Shaping a minibinder for the UPF0758 protein SAOUHSC_01763

The binder covers a largely helical surface of the bacterial UPF0758 protein SAOUHSC_01763. One target helix offers proline, phenylalanine and valine, while another offers cysteine, leucine and isoleucine, with charged residues around the edges. Against this surface sits a 70-residue minibinder with three helices. The structures and binding effects described here are all model predictions, and experiments might show something different.

Target sequence: MPRERLLSHGAKSLSNTELLAILINTGRKGFSSIDISNELLKSASNLNELKKSSINDLIKVKGIGLQKAITLKAAFELGERMGRRAENNRIKITQPSDVADYMIPTMKDLTQEHFVILLLNSKNVVIKETCVFKGTLNSSIVHPREIFSIAVRENANAIIAVHNHPSGDVTPSQEDIITTMRLKECGLILGIDLLDHIIIGDNRFTSLVEAGYFDEND

Starting binder sequence: DDDDDDGRVEFRALVEFVLKEYFGFDDGDSARIVRRFLRRMRRASPAARFQYFRALRRVARRIRRLRRRQ

Predicted structure:
């Protein structure tokens, strides 16, 4: 059934137990591949700890012999390599122009406004980019609940807002300012600060921090 | 810090209200976020604490307005 579910609904529809059961392939008399997978997950506090298990630790699990342990270690190593490559391609934000340099190539020619949130870790590295709205920016349409639910789920330390003006003009509108203040307030409460809001135009940008809009609380 | 527990209870309740009613977080996530918020407040200057209170009250008032329009 896990193999059938993978074919019909994709790998994302499967639980960790079902994924492990596919990798293990077979069970043993009276102890299915699902049962073995449950024992694997019980042997460690989480998948990251299971990944660190040695072959000698893995074979201690009922139903796991040398061949199954080797298969698991190979799968974990491939997963680690894929994750390591993704981290090496991430950008670190130290100033507003870092955001603009990253975003201008993809946003300058868009014909509609796109409102994008960059999620940052504690080292100011972008860990996720998500477009939360397309179309004319309106304070009632940009929903802090949606933005910060994503940020909490992704364990973000901070966020940066970015949107383009198709006209090429980078002057903040009243709605841009209102939206920024709403996100800033929500970020303060949640402990996930809005660091800046960047407006992208025709090979230009405006940082609302540099323009003085973040200083108004004092 | 230790000399105004009643004030801290009021802030905790208001933060929990915002987290549950506006953001829709469950009890577990809300408890974690409240602990983080209180740690930040303890380390904050008086001016920063005032900004936290203003932000929290503004969001709470906005929640009440949105509920009346529904």
């Amino acid at each position: 059934m896990p193999r059938e579910r993978l074919l019909s609904h994709g790998a994302k529809s499967l639980s960790n137990t079902e994924l492990l059961a596919i990798l293990i392939n077979t069970g043993r008399k009276g102890f299915s591949s699902i049962d073995i997978s449950n024992e694997l997950l019980k042997s460690a506090s989480n998948l990251n700890e299971l990944k660190k298990s040695s072959i000698n630790d893995l074979i201690k699990v009922k139903g796991i012999g040398l061949q199954k342990a080797i298969t698991l270690k190979a799968a974990f190593e491939l997963g680690e390599r894929m994750g390591r490559r993704a981290e090496n391609n991430r950008i670190k934000i130290t100033q507003p122009s870092d955001v603009a340099d990253y975003m201008i190539p993809t946003m300058k020619d868009l014909t509609q406004e796109h409102f994008v949130i960059l999620l940052l870790n504690s080292k100011n590295v972008v860990i996720k980019e998500t477009c939360v709205f397309k179309g004319t920016l309106n304070s009632s349409i940009v929903h802090p609940r949606e933005i910060f639910s994503i940020a909490v789920r992704e364990n973000a330390n901070a966020i940066i807002a970015v949107h383009n003006h198709p006209s090429g003009d980078v002057t903040p509108s009243q709605e841009d300012i209102i939206t920024t203040m709403r996100l800033k307030e929500c970020g303060l409460i949640l402990g996930i600060d809005l660091l800046d809001h960047i407006i992208i135009g025709d090979n230009r940008f405006t940082s609302l921090v540099e323009a003085g809009y973040f200083d108004e609380n004092d | 810090d230790d000399d105004d527990d009643d004030g801290r209870v009021e802030f905790r309740a208001l933060v929990e209200f915002v987290l549950k009613e506006y953001f829709g977080f469950d009890d577990g996530d809300s408890a974690r976020i409240v602990r983080r918020f209180l740690r930040r407040m303890r380390r904050a200057s008086p001016a920063a604490r005032f900004q936290y209170f203003r932000a929290l009250r503004r969001v709470a008032r906005r929640i009440r307005r949105l509920r009346r329009r529904q």

Every mutation is in the binder. Each design is made from, and compared with, the best sequence so far, called the parent sequence.

What happens with F23R and Y52I together? Result: the design ranks far worse. In the parent sequence, F23 on the binder's first helix nestles among target P144, R145, F148, C186 and L190, while Y52 on the third helix rests against target L188. The mutant cannot be placed reliably. A charge in the mostly nonpolar site around F23 is a likely cause, though shrinking Y52 may contribute.

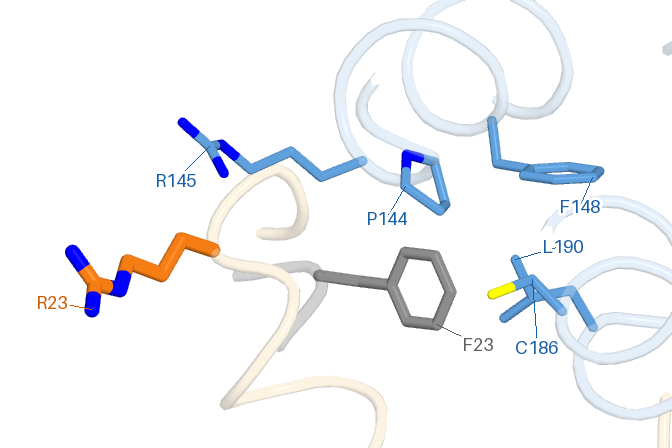
F23R is shown with target P144, R145, F148, C186 and L190, with the old side chain gray, the new one orange and target residues blue. Throughout, dashed lines are the polar contacts of just the one model drawn; the text counts only contacts that most of the models share.

How does the second helix take R36F and R40V? Result: predicted affinity falls sharply. Binder R36 only grazes target L190 and I192, but R40 lies against target G191 and forms a salt bridge with target D193. Valine has neither the reach nor the charge for that bridge, which may help explain why the model finds no dependable arrangement.

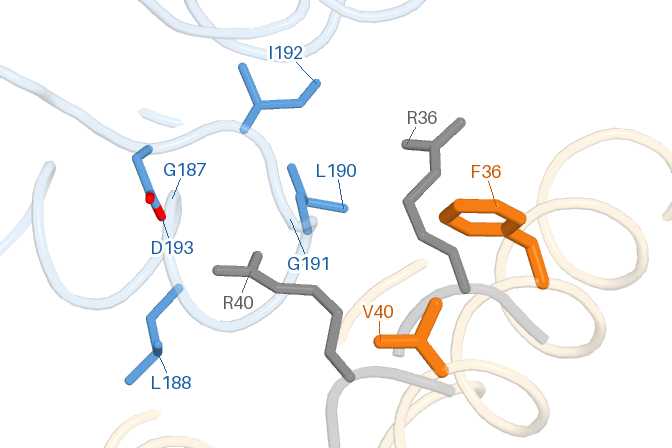
R36F and R40V are shown near target G187, L188, L190, G191, I192 and D193.

What about Y22R alone? Result: this is a poorer predicted binder. Y22, on the first helix, sets its ring against target P144 and C186, and with arginine the binding position becomes uncertain. Proline and cysteine probably suit an aromatic face better than a flexible, charged chain.

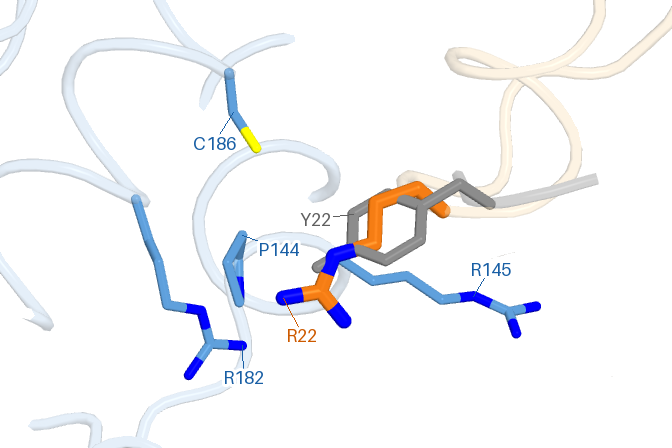
Y22R, laid onto the earlier design's pose, is shown with target P144, R145, R182 and C186.

Where do I33M and R40L leave the design? Result: it comes out behind in the prediction. I33, on the second helix, originally contacts target L190. Methionine stays nonpolar but is more flexible, and leucine cannot reproduce the R40 salt bridge to target D193. The new complex is too uncertain to read, and either mutation could be responsible.

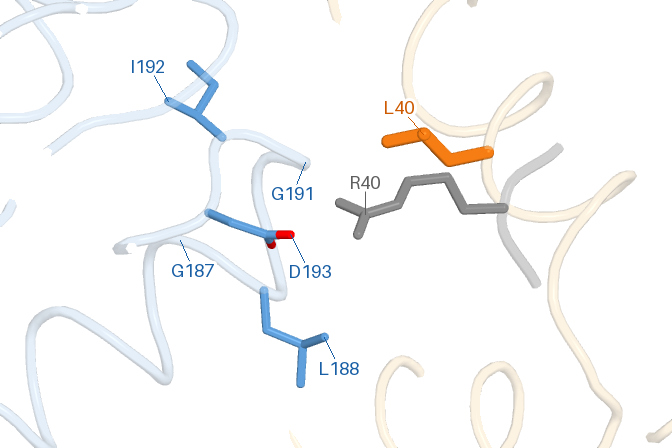
R40L is shown beside target G187, L188, G191, I192 and D193.

And if I33M is paired with F37Y? Result: the design ranks worse. These second-helix residues meet target L190 and I189, respectively, in the parent sequence, but the mutant has no trustworthy placement. Tyrosine may bring its hydroxyl into an unsuitably greasy spot, although the methionine could equally be at fault.

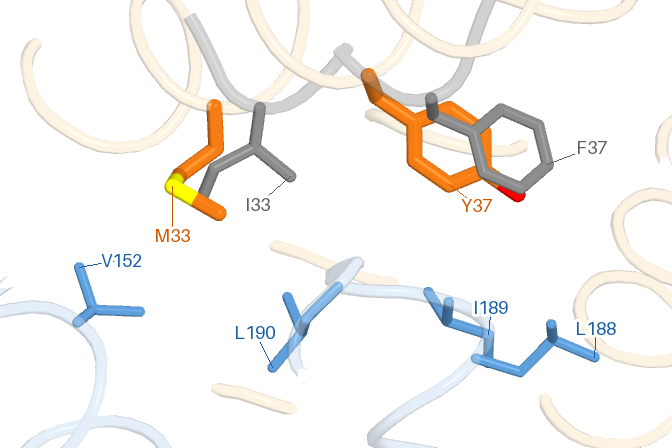
I33M and F37Y are shown with target V152, L188, I189 and L190.

What do E16R and I63V do? Result: predicted affinity rises, and both mutations enter the parent sequence. Neither position 16 on the first helix nor position 63 on the third holds a steady contact with the target, before or after. Elsewhere, binder R40 gains a hydrogen bond to the backbone of target L188. A small adjustment of the binder's helices might account for this, but the contacts do not show which mutation matters.

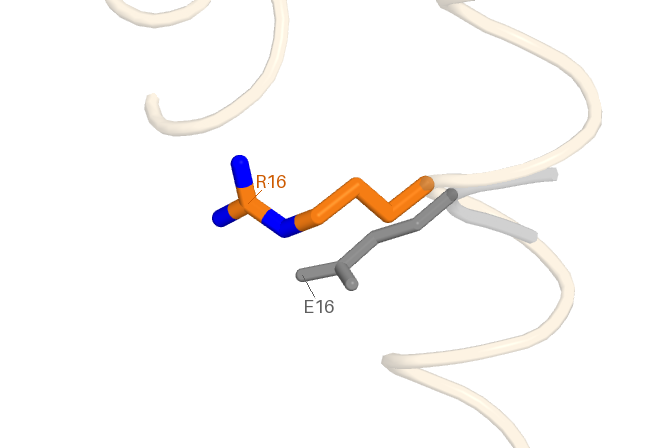
E16R is shown, with no target residue close enough to be drawn.

How does the third helix respond to A55D and R58P? Result: the design comes out far behind in the prediction. Binder A55 fits against target E185 and L188, and R58 both leans on E185 and forms a salt bridge with it. The mutant's placement is unreliable, and there are plausible reasons on both sides: aspartate puts a negative charge beside a glutamate, while proline removes the bridge and tends to break helices.

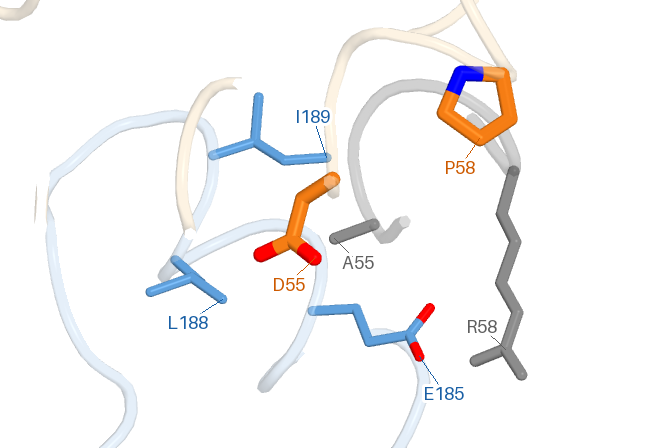
A55D and R58P are shown with target E185, L188 and I189.

What does F23T do on its own? Result: predicted affinity drops steeply. In the current parent sequence, the F23 ring contacts target F148, C186 and L190, and with threonine the model no longer settles on a credible complex. This single mutation isolates the importance of position 23, where a small, polar side chain probably leaves the hydrophobic site unfilled.

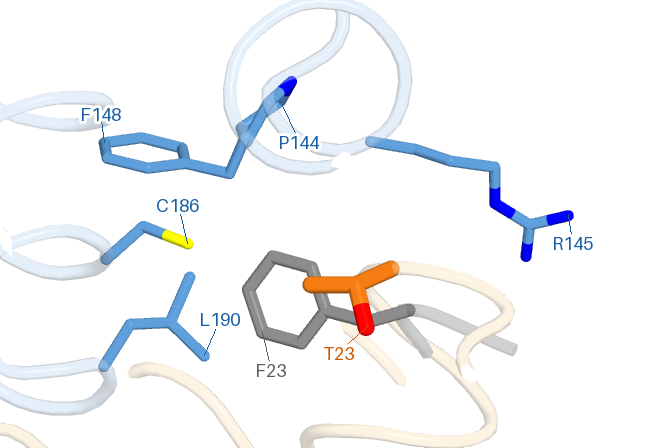
F23T is shown among target P144, R145, F148, C186 and L190.

How do A55V and R62H fare? Result: they make a poorer predicted binder. V55 still meets target E185 but loses alanine's contact with target L188. Further along the third helix, R62 sits near the like charge of target R182 yet forms a salt bridge with E185, whereas H62 has no lasting contact. Binder F23 picks up target P144, but R40 loses its hydrogen bond to the target L188 backbone. The lost interactions may outweigh any relief from repulsion.

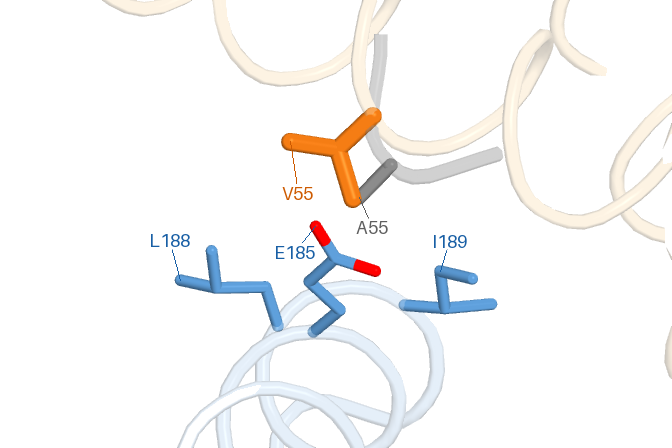
A55V is shown next to target E185, L188 and I189.

What follows from Q51G and Y52S? Result: the design ranks worse. On the third helix, Q51 brushes target N217 and Y52 rests firmly on target L188. Glycine and serine only skim L188, and the hydrogen bond from binder R40 to its backbone disappears. The likely costs are poorer coverage of that leucine and a helix loosened by glycine.

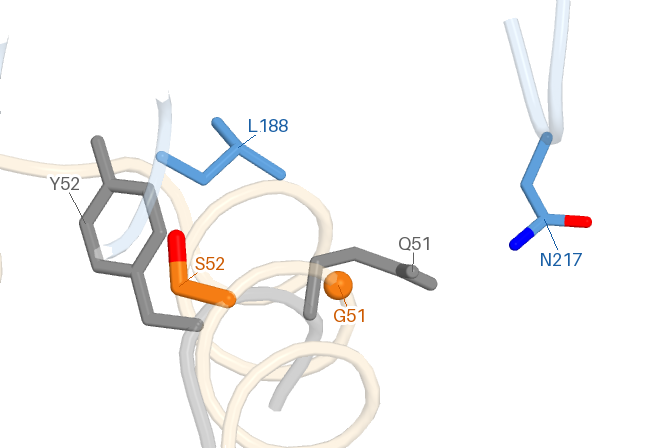
Q51G and Y52S are shown with target L188 and N217.

What about F37L by itself? Result: predicted affinity is about the same, and the parent sequence is kept. Where F37 contacts target I189, L37 contacts target L190. Binder Y52 now reaches target I189 and hydrogen bonds to its backbone, R40 moves its backbone hydrogen bond from target L188 to G191, and A55 loses target E185. The gains and losses seem to balance, suggesting that position 37 need not be aromatic.

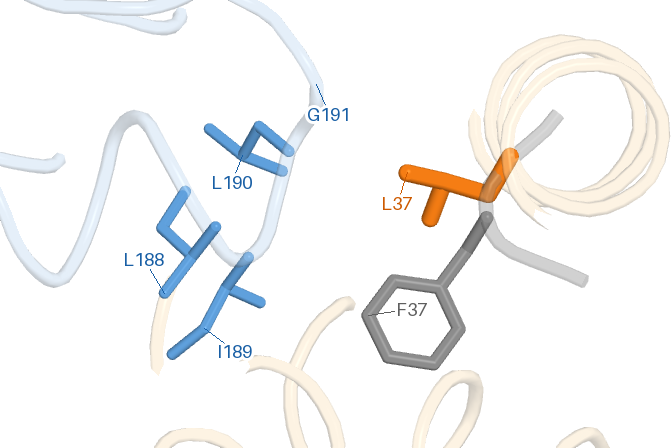
F37L is shown with target L188, I189, L190 and G191.

How does the combination of F23I and R40Q do? Result: it is a much poorer predicted binder. The binder shifts, and I23 contacts target P144, C186 and L190, with a backbone hydrogen bond to target R145, but misses target F148. Q40 only grazes target L190 and G191, giving up arginine's bonds to target D193 and the L188 backbone.

Binder V18 and Y22 find new contacts with target I189 and E185, respectively, while F25 leaves target V152, Y52 leaves L188 and A55 leaves E185. The new fit apparently cannot make up for the old one, though the two mutations cannot be judged separately.

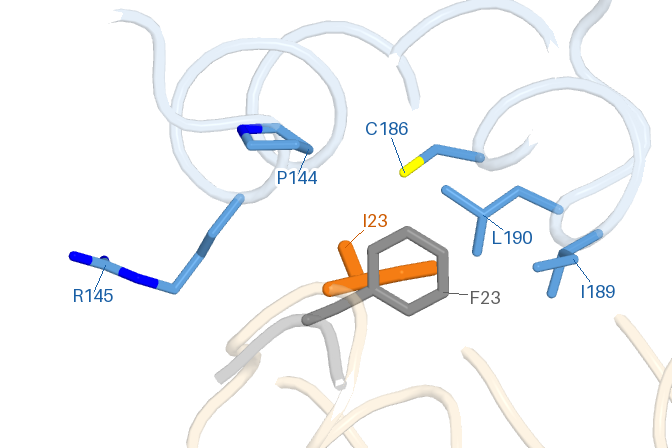
F23I is shown with target P144, R145, C186, I189 and L190, with the old binder laid onto the new pose.

What is the effect of S45T with Q51A? Result: predicted affinity falls. Position 45, in a binder loop, has no steady target contact as either residue. Position 51 trades a light touch on target N217 for one on target L188, and binder R40 loses its hydrogen bond to the L188 backbone. That loss may matter, but the contacts at the mutated positions explain little.

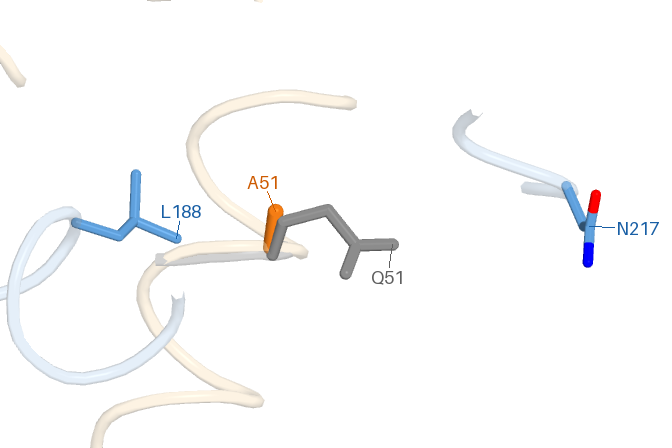
Q51A is shown near target L188 and N217.

And E10S with Q51L? Result: the design comes out ahead in the prediction and becomes the parent sequence. Loop position 10 stays clear of steady contact. L51 keeps glutamine's light touch on target N217 and also brushes target L188. Leucine favors helices and may suit this nonpolar neighbor, but the contacts are slight, and removing the charge at position 10 could also contribute.

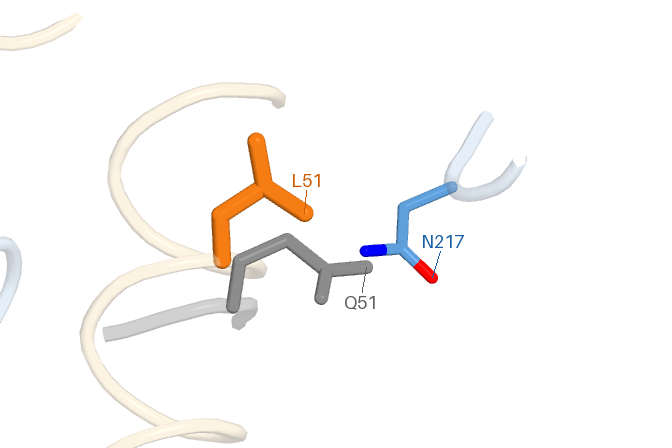
Q51L is shown beside target N217.

What comes of I33V and A55L? Result: the design ranks much worse. V33 keeps isoleucine's contact with target L190, while L55 meets target L188 and I189 in place of E185 and L188. Binder F23 exchanges target F148 for P144, R58 no longer leans on target E185, R62 moves away from target R182, and R36 gains a hydrogen bond to the target A156 backbone. Leucine may be too bulky for alanine's place and so displace the binder, though I33V is not ruled out.

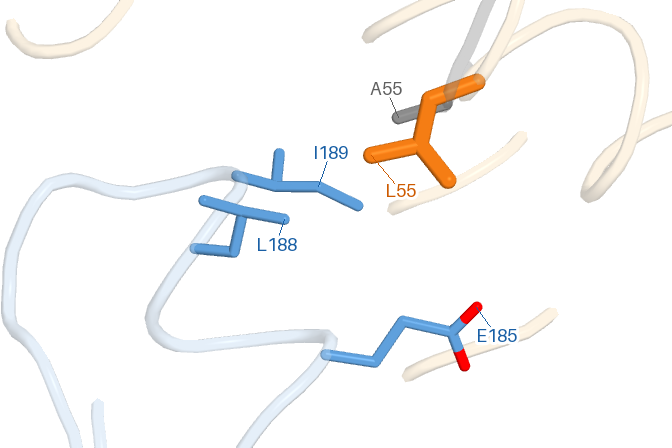
A55L is shown with target E185, L188 and I189, with the old binder laid onto the new pose.

What does D29T do alone? Result: this is a better predicted binder, and the mutation is carried forward. Position 29, on the second helix, only grazes target V152 as either aspartate or threonine, so no new contact explains the gain. A neutral side chain with a methyl group may simply be more comfortable than a charged one beside valine.

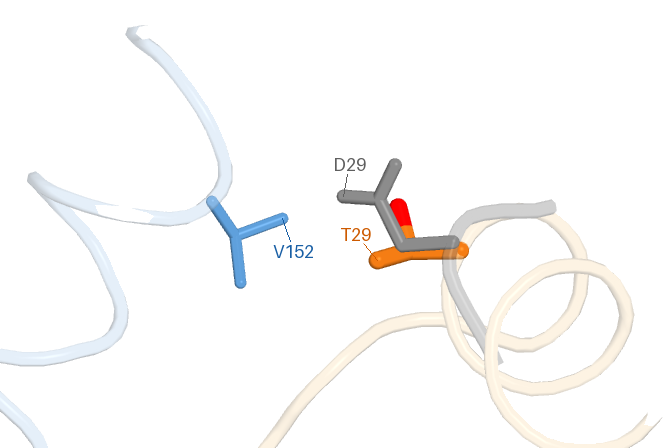
D29T is shown next to target V152.

How do L19Q and S45T turn out? Result: predicted affinity falls a long way. L19, on the first helix, makes only glancing contact with target L190, and S45 has no steady contact, yet the mutant cannot be positioned with confidence. Glutamine might disturb the binder's own hydrophobic packing, but S45T also appears in an earlier design that ranks worse, so the cause remains open.

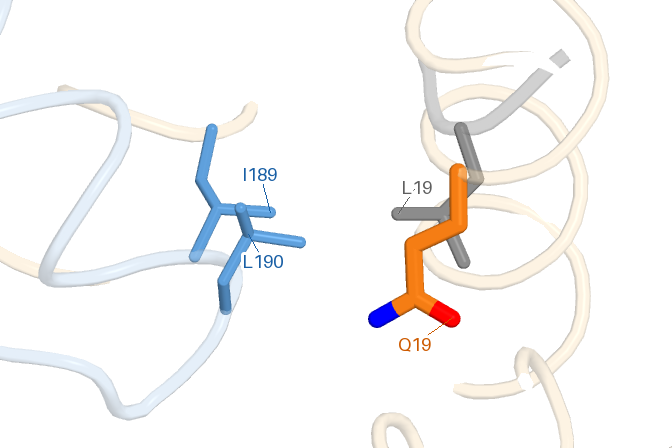
L19Q is shown near target I189 and L190.

The best design overall carries E10S, E16R, D29T, Q51L and I63V. It ranks far better than the starting binder, and its interface is predicted with confidence.

Final binder sequence: DDDDDDGRVSFRALVRFVLKEYFGFDDGTSARIVRRFLRRMRRASPAARFLYFRALRRVARRVRRLRRRQ

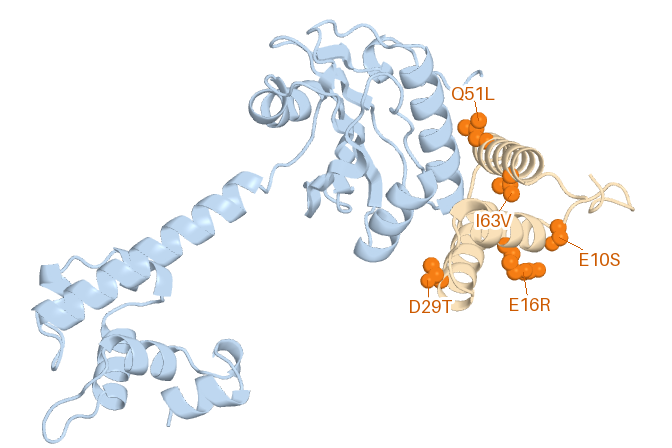
The whole final complex is shown with the target pale blue, the binder pale orange and the side chains that differ from the start as orange spheres.

What does this target want from a binder? The predictions favor aromatic side chains on one side of the site: binder F23 against target F148, C186 and L190, Y22 against target P144, and F25 against target S149 and V152. They also favor hydrophobic cover for target L188, I189 and L190, supplied by binder I33, F37, Y52, L56 and V59, with leucine an acceptable alternative at 37. F25, L56 and V59 are never mutated, so their roles rest on contacts alone.

Around that core, the favored design keeps a small alanine at binder position 55, arginines at 58 and 62 to pair with target E185, and arginine at 40, which in the final complex hydrogen bonds to the backbone of target L188 and I189. The clearest things to avoid are threonine at 23 and arginine at 22. Paired mutations also caution against other replacements at 23, losing R40, adding bulk or negative charge at 55, and putting proline or glycine in the third helix. The predicted gains come from keeping the core intact and changing residues at or beyond its rim, most clearly with a neutral threonine at 29 beside target V152.